# Substitutions in a minibinder against transcription elongation factor GreA

Target, GreA from Pseudomonadota: MVDDFRTLITPEGLARFQQELRQLQEERRQVCAIVSWAAGNGDRSENGDYIYNKQRLRQIDRRCDWLARRLENATVVRPEHQTAQGRVRFGSTVTYIDEDDRSHRIRIVGYDEADMQRGEISIGSPVARALMGKTAGAGVEVETPQGVKSLDIEEVS

Starting binder: SKTEAEKEADKMLDDLAPYLLLTFSGPENREELERIYRVYRDYLRERGLEKQEAYLEKIINFFRR

Co-folded model of the target and the binder:
């Protein structure tokens, strides 16, 4: 386990956060222009546009601040440098079989970059923690709100 | 027999726990966990679904540990 898993990120996740930050900075410029225009029209109040865009600006600023801190503290981990031992590590792709004989293929990535539509799960999640350090053929147990469930690791890559 | 609203809420809650098992990273996601709780709770309370609200609390409390 790395000293602080909260700083870990995949190269793809880093790129997506960088792109999001750039896109938000561009939107911020547009929103700022709208807020300035609406404030100049204060006597003929368009309160909806002004209020909406001021709220959006605050949302943008909060997200940009979070992204900037995350990117500043990021430790980029390349999966090809992590899989030398056939063990599950950050960035590994794992195929496991659940108790219903259903196959799941997931990739373990940073806690804030994971997207289930891409088959990604957070390194800090209960399933990822149970899989970490294991090899193909291993059985693992995971506590759930409905009890302990078993997973069988079929493949690690 | 369950109403359609109860069935839909049960399905949402049955999907929530597996989702959190894959996505929740403990303290780093605590604020997000509480936001999810409030959204689901308000949805269930608005519809008077007390059994489903109790189930939601069981799920959320498991991840609060």
């Amino acid at each position: 386990m790395v000293d602080d898993f909260r700083t870990l990120i995949t190269p793809e996740g880093l790129a997506r956060f960088q792109q999001e930050l750039r896109q938000l900075q561009e939107e911020r410029r547009q929103v700022c222009a709208i807020v300035s225009w609406a404030a100049g029209n204060g006597d003929r109040s368009e309160n909806g546009d002004y209020i909406y865009n001021k709220q959006r600006l605050r949302q943008i600023d909060r997200r940009c601040d979070w992204l900037a801190r995350r990117l500043e503290n990021a430790t980029v981990v390349r999966p090809e440098h992590q899989t030398a031992q056939g063990r599950v590590r950050f960035g590994s792709t794992v195929t496991y079989i659940d108790e219903d004989d259903r196959s799941h293929r997931i990739r373990i990535v940073g806690y804030d970059e994971a997207d289930m539509q891409r088959g990604e799960i957070s390194i800090g999640s209960p399933v990822a923690r149970a899989l970490m350090g294991k090899t193909a053929g291993a059985g693992v147990e995971v506590e759930t709100p409905q009890g302990v469930k078993s997973l069988d690791i079929e493949e690690v890559s | 027999s369950k109403t359609e609203a109860e069935k839909e809420a049960d399905k949402m809650l049955d999907d929530l726990a597996p989702y959190l098992l894959l996505t929740f990273s403990g303290p780093e996601n605590r604020e997000e966990l509480e936001r999810i709780y409030r959204v689901y709770r308000d949805y269930l309370r608005e519809r008077g679904l007390e059994k489903q609200e109790a189930y939601l609390e069981k799920i959320i409390n498991f991840f609060r540990r």

All structures and binding outcomes below were predicted by computer, and none was measured.

## L21→M, F62→M and F63→M

With L21→M, F62→M and F63→M, predicted affinity was far lower, and the variant could not be placed reliably on the target. In the starting design, L21 in the binder's first helix had rested against target P126 and T144 and shared a backbone hydrogen bond with V127. In the third helix, F62 had covered target E143, T144 and P145, and F63 had also met P145. Flexible methionines may fill this patch less well than a branched leucine and flat rings.

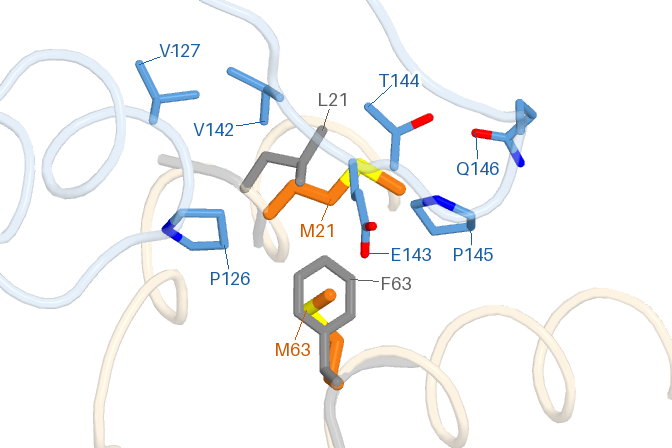
L21→M and F63→M overlaid on the earlier pose near target P126, V127 and E143 to Q146, with old side chains gray, new ones orange and target residues blue. Throughout, dashed lines are the polar contacts of just the one model drawn; only those that persist from model to model count as bonds in the text.

## L22→V, E28→L and F62→S

The modelled interface deteriorated sharply under L22→V, E28→L and F62→S, leaving no dependable binding geometry. Binder L22, in the first helix, had nestled among target M116, I121 and V127, while E28, in the following loop, had formed a salt bridge with target R6. Valine has less reach, leucine cannot pair with a charge, and serine offers little to replace the F62 ring. Any of these losses could have contributed.

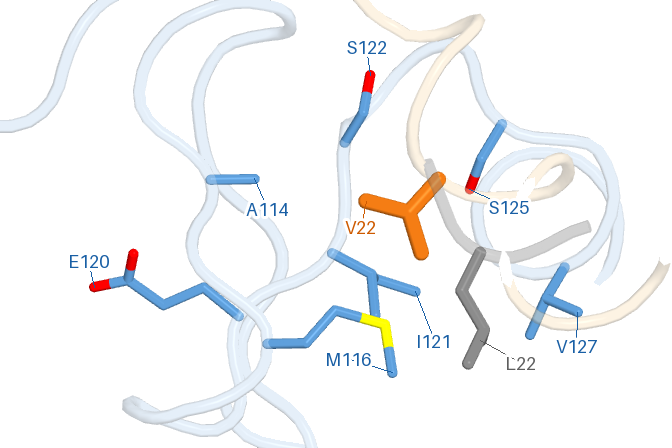
L22→V overlaid on the earlier pose, with target M116, I121, S122, S125 and V127.

## E28→D and F62→L

Computed binding went down steeply for E28→D with F62→L, and the binder's position became uncertain. Both substitutions kept the general chemistry but changed the shape. Aspartate has a shorter reach toward target R6 and Y111, and leucine lacks the flat face that F62 had laid across target E143 to P145. The starting design remained the baseline.

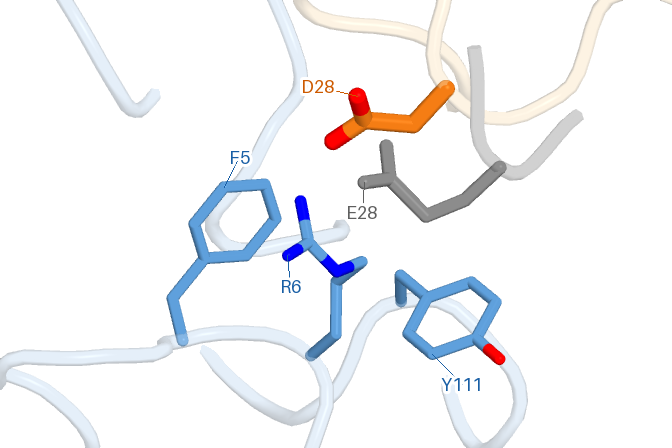
E28→D overlaid on the earlier pose, with target F5, R6 and Y111.

## P18→V, F24→Y and N29→H

Combining P18→V, F24→Y and N29→H gave higher predicted affinity, and this variant became the baseline. In the binder's loop, N29 had only grazed target Y111, whereas H29 lay against that ring and hydrogen-bonded to target D112. Histidine can supply both an aromatic surface and a polar partner, which plausibly helped, although its effect was not isolated.

Binder position 18, in the first helix, had no persistent contact as proline or valine. Y24 skimmed target G124 to P126 just as F24 had. The gain came despite the loss of binder A17's contact with target P145 and of L22's backbone hydrogen bond with target S122.

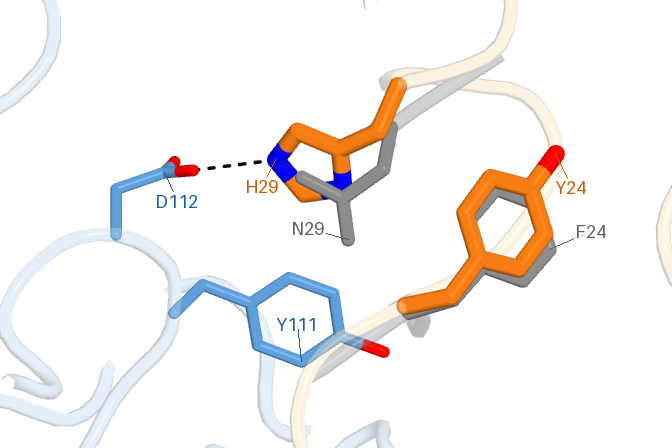
F24→Y and N29→H, with target Y111 and D112.

## L22→H and Y55→R

Predicted affinity was lower with L22→H and Y55→R, so neither was kept. Binder H22 preserved the leucine's contacts with target M116, I121 and V127 and added a hydrogen bond to Y96. In the third helix, Y55 had leaned on target Q146, which R55 hardly reached. That lost contact may have mattered, but the pairing left the cause open.

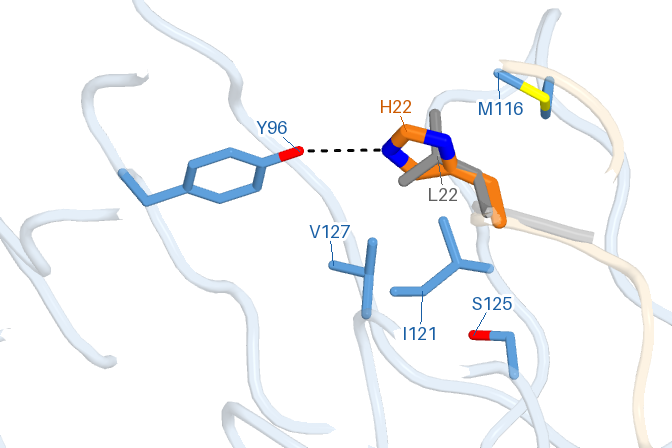
L22→H, with target Y96, M116, I121, S125 and V127.

## L21→E and Y55→D

The pair L21→E and Y55→D sent computed binding far down, and no trustworthy complex emerged. Binder L21 had sat against target P126 and T144, beside its own backbone hydrogen bond to V127. A carboxylate would probably be costly to shield from water there. Aspartate at 55 also removed the ring that had met target Q146.

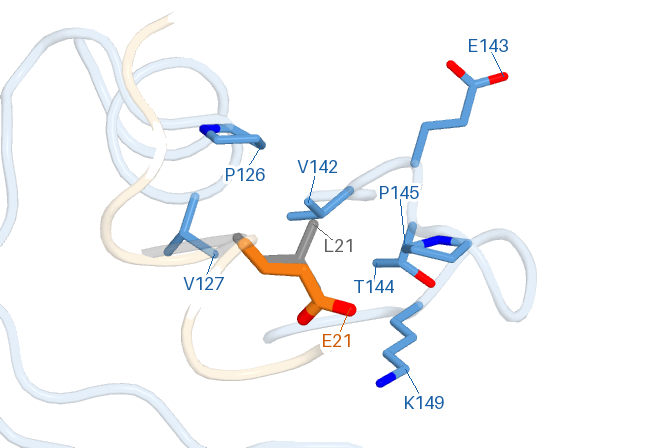
L21→E, with target P126, V127, V142 to P145 and K149.

## Y55→R and I59→L

With Y55→R and I59→L, the modelled interface deteriorated. R55 again made only slight contact with target Q146. One helical turn along, binder I59 had fitted against target P145, but L59 merely brushed it. Moving the side chain's branch point apparently loosened that fit, so both substitutions thinned the third helix's contact with the same target loop.

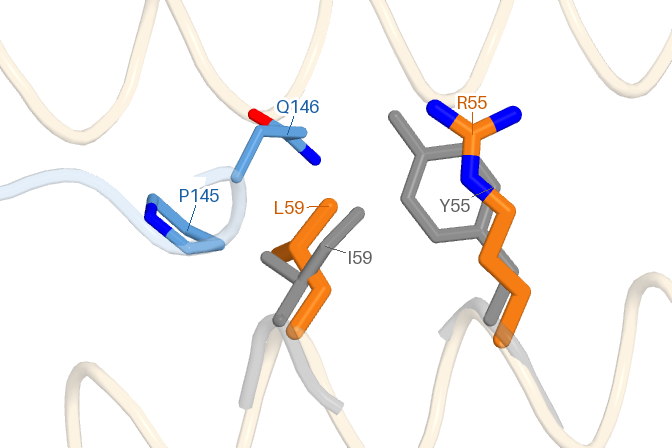
I59→L and Y55→R, with target P145 and Q146.

## K58→E and F62→L

Predicted affinity was much lower for K58→E with F62→L, and the model settled on no reliable arrangement. Binder K58 had been at the fringe of target P145, while F62 had spanned E143 to P145. This second large drop involving L62 suggested a need for the phenyl ring, though the new negative charge at 58 could also have been unfavorable near target E143.

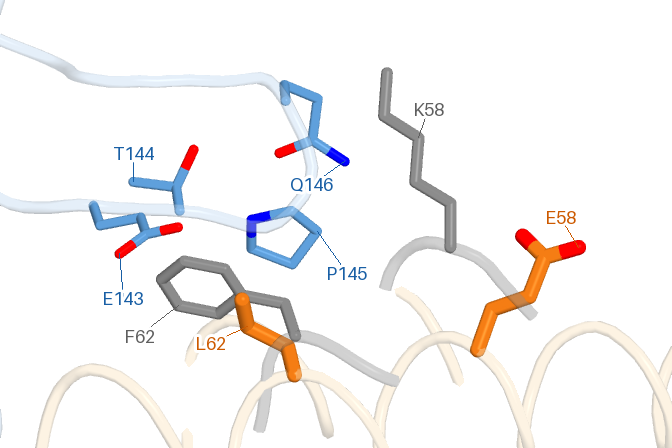
F62→L and K58→E, with target E143 to Q146.

## L21→F, S25→T and F62→A

A large fall in computed binding followed L21→F, S25→T and F62→A, with the docking left unresolved. Phenylalanine may have been too bulky for the space by target P126 and T144, and alanine removed most of the binder's cover over E143 to P145. In the binder's loop, S25 had touched target Y111 and G124 and hydrogen-bonded to S122. Threonine retains a hydroxyl, but its own effect could not be separated.

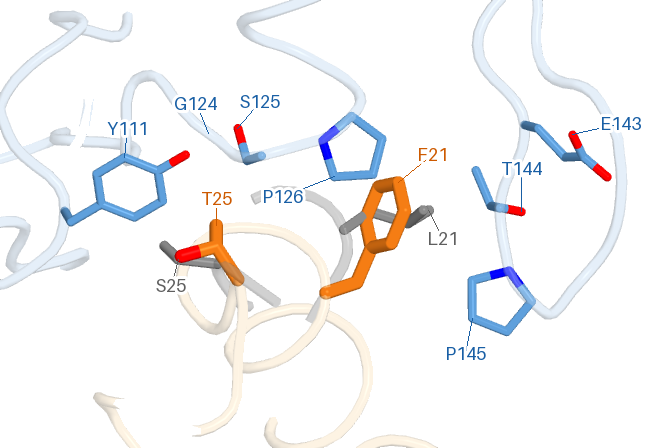
L21→F and S25→T, with target Y111, G124 to P126 and E143 to P145.

## E28→D and F63→M

The modelled interface deteriorated greatly with E28→D and F63→M. Binder D28 still formed the salt bridge to target R6, so a broken charge pair was not the explanation. M63, however, scarcely met target P145, where F63 had made close contact. Aromatic faces pack well against proline rings, making this a plausible loss, although the shorter acid may have carried a cost too.

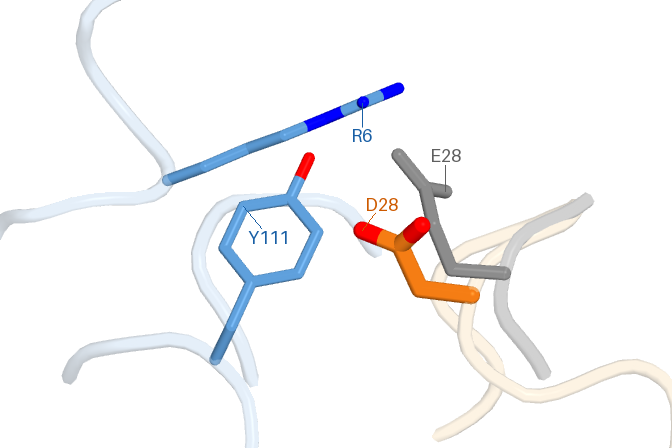
E28→D, with target R6 and Y111.

## L22→H and S25→N

Computed binding went up with L22→H and S25→N, and both entered the baseline. Binder H22 retained the contacts with target M116, I121 and V127 and the backbone hydrogen bond to S125. It also bonded to target Y96, and the backbone link to S122 returned. Histidine seemed to suit a hydrophobic site with a tyrosine hydroxyl within reach.

Binder N25 kept the hydrogen bond to target S122 and the contact with Y111 but no longer lay against G124. H29 lost its bond to target D112. Because H22 had earlier accompanied a decline alongside R55, the gain could be assigned only to the present pair.

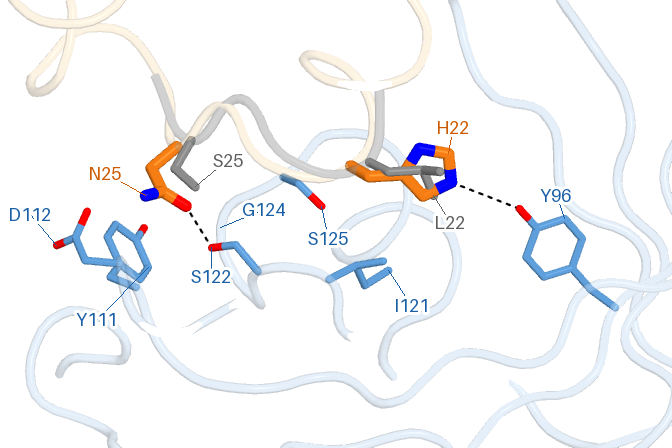
L22→H and S25→N, with target Y96, Y111, D112, I121, S122, G124 and S125.

## L20→D, E28→R and K58→M

For L20→D, E28→R and K58→M, predicted affinity was drastically lower and the binding mode was undefined. Binder E28 had paired with target R6, so arginine would replace attraction with repulsion. Binder L20 and K58 had only glanced off target P126 and P145, respectively. Aspartate at 20 might also have destabilized the first helix.

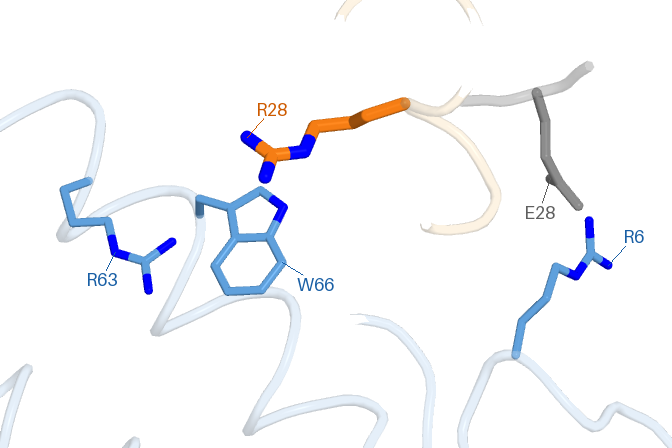
E28→R overlaid on the earlier pose, with target R6, R63 and W66.

## H29→F and F63→I

Substituting H29→F and F63→I drove computed binding sharply down. Binder H29 had rested on target Y111 and F63 on P145, but neither replacement held a lasting contact. Binder Y24 picked up contacts with target Y111 and G124 and a hydrogen bond to R6. Meanwhile, H22 lost its bonds to target Y96 and S125, and T23 left M116. The interface appeared to have shifted, with Y24 unable to compensate.

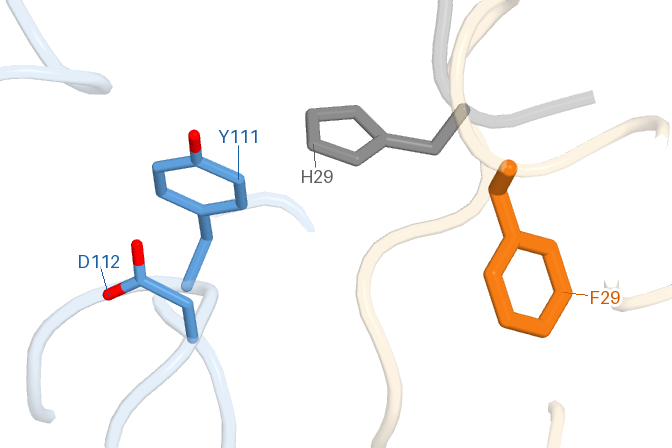
H29→F, with target Y111 and D112.

## L21→R and F63→L

The modelled interface deteriorated severely after L21→R and F63→L, and no credible placement remained. In the baseline, binder L21 had touched target P126, T144 and P145, with F63 also on P145. A long, charged arginine was probably a poor match for this largely nonpolar patch, and leucine again removed the aromatic face at 63.

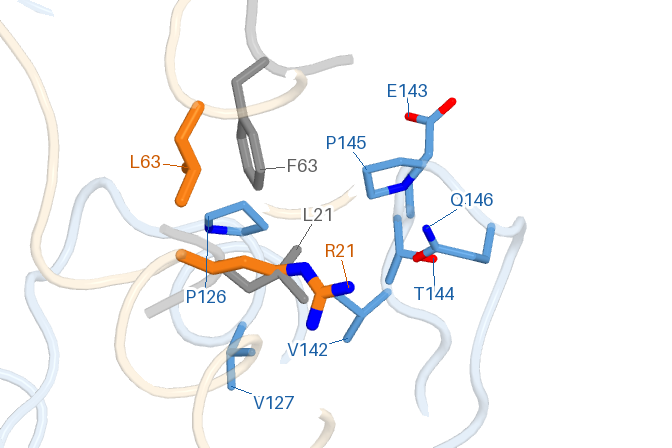
L21→R and F63→L, with target P126, V127 and V142 to Q146.

## V18→F and Y55→R

Predicted affinity was higher with V18→F and Y55→R, which were both carried forward. Binder V18 had only just reached target M116, whereas the larger F18 lay against both M116 and H104, extending the first helix's footprint. R55 gave up the hydrogen bond that Y55 had made to target Q146 in this baseline. Since R55 had appeared in two earlier declines, F18 was the likelier source of the gain, though it was never tested alone.

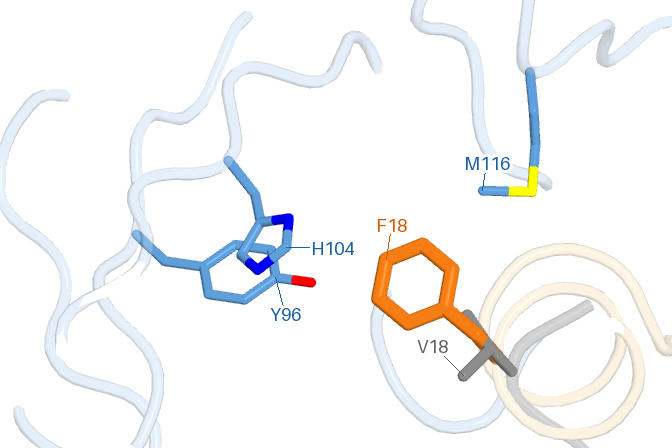
V18→F, with target Y96, H104 and M116.

## Y24→L and F62→W

Computed binding went far down with Y24→L and F62→W. Binder W62 still covered target E143 to P145 and added a hydrogen bond to the T144 backbone. L24, like the tyrosine, stayed marginal near target S125 and P126, and it no longer reached G124. A potentially repulsive approach between binder E32 and target D112 also disappeared. These contacts did not explain the drop.

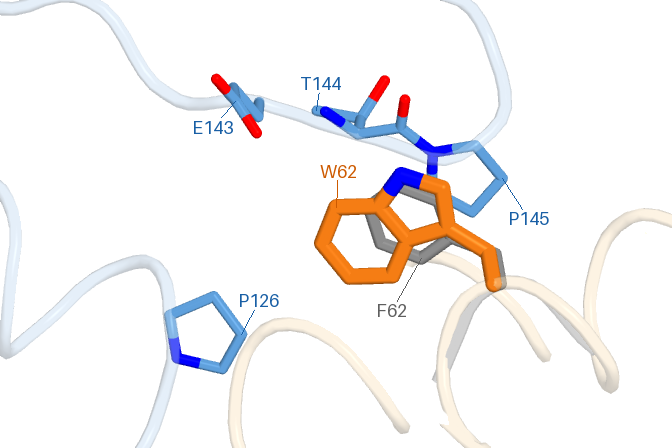
F62→W, with target P126 and E143 to P145.

## The final design and what GreA favors

The best design was the V18→F and Y55→R variant. It differed from the start by P18→F, L22→H, F24→Y, S25→N, N29→H and Y55→R, and had far higher predicted affinity and a confidently modelled interface.

Final binder: SKTEAEKEADKMLDDLAFYLLHTYNGPEHREELERIYRVYRDYLRERGLEKQEARLEKIINFFRR

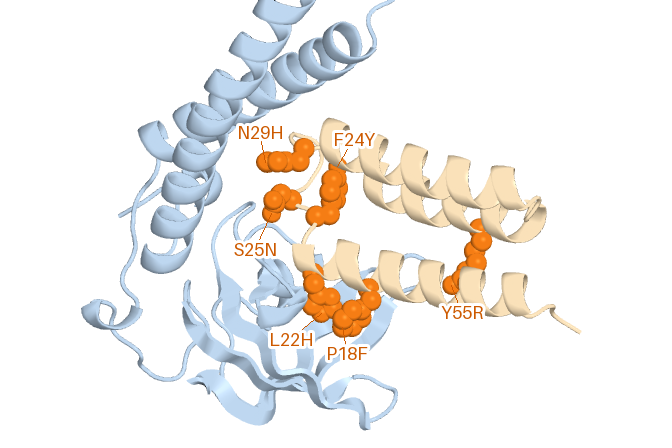
The final complex, with the target pale blue, the binder pale orange and side chains that differ from the start as orange spheres.

The predictions favored a binder that covered the target's P126 and E143 to P145 patch with closely fitting hydrophobic side chains: leucine at 21, isoleucine at 59 and phenylalanine at 62 and 63. Around target M116, they favored F18 reaching H104, supported by Y19 and T23, and H22 combining packing with a hydrogen bond to Y96. Backbone hydrogen bonds from binder positions 21 and 22 to target V127, S122 and S125 completed this region.

In the binder's loop, the preferred set was a small polar residue at 25 for target S122, glutamate at 28 for R6 and histidine at 29 against Y111. Positions 24 and 55 were peripheral in the final model, and the hydrogen bonds to target D112 and Q146 proved dispensable.

Every variant that replaced binder L21, E28, F62 or F63 was predicted to bind far more weakly, though each carried other substitutions. On that evidence, the changes to avoid are charge or altered shape at 21, shortening or removing the acid at 28, and replacing either phenylalanine at 62 or 63, even with another hydrophobic residue.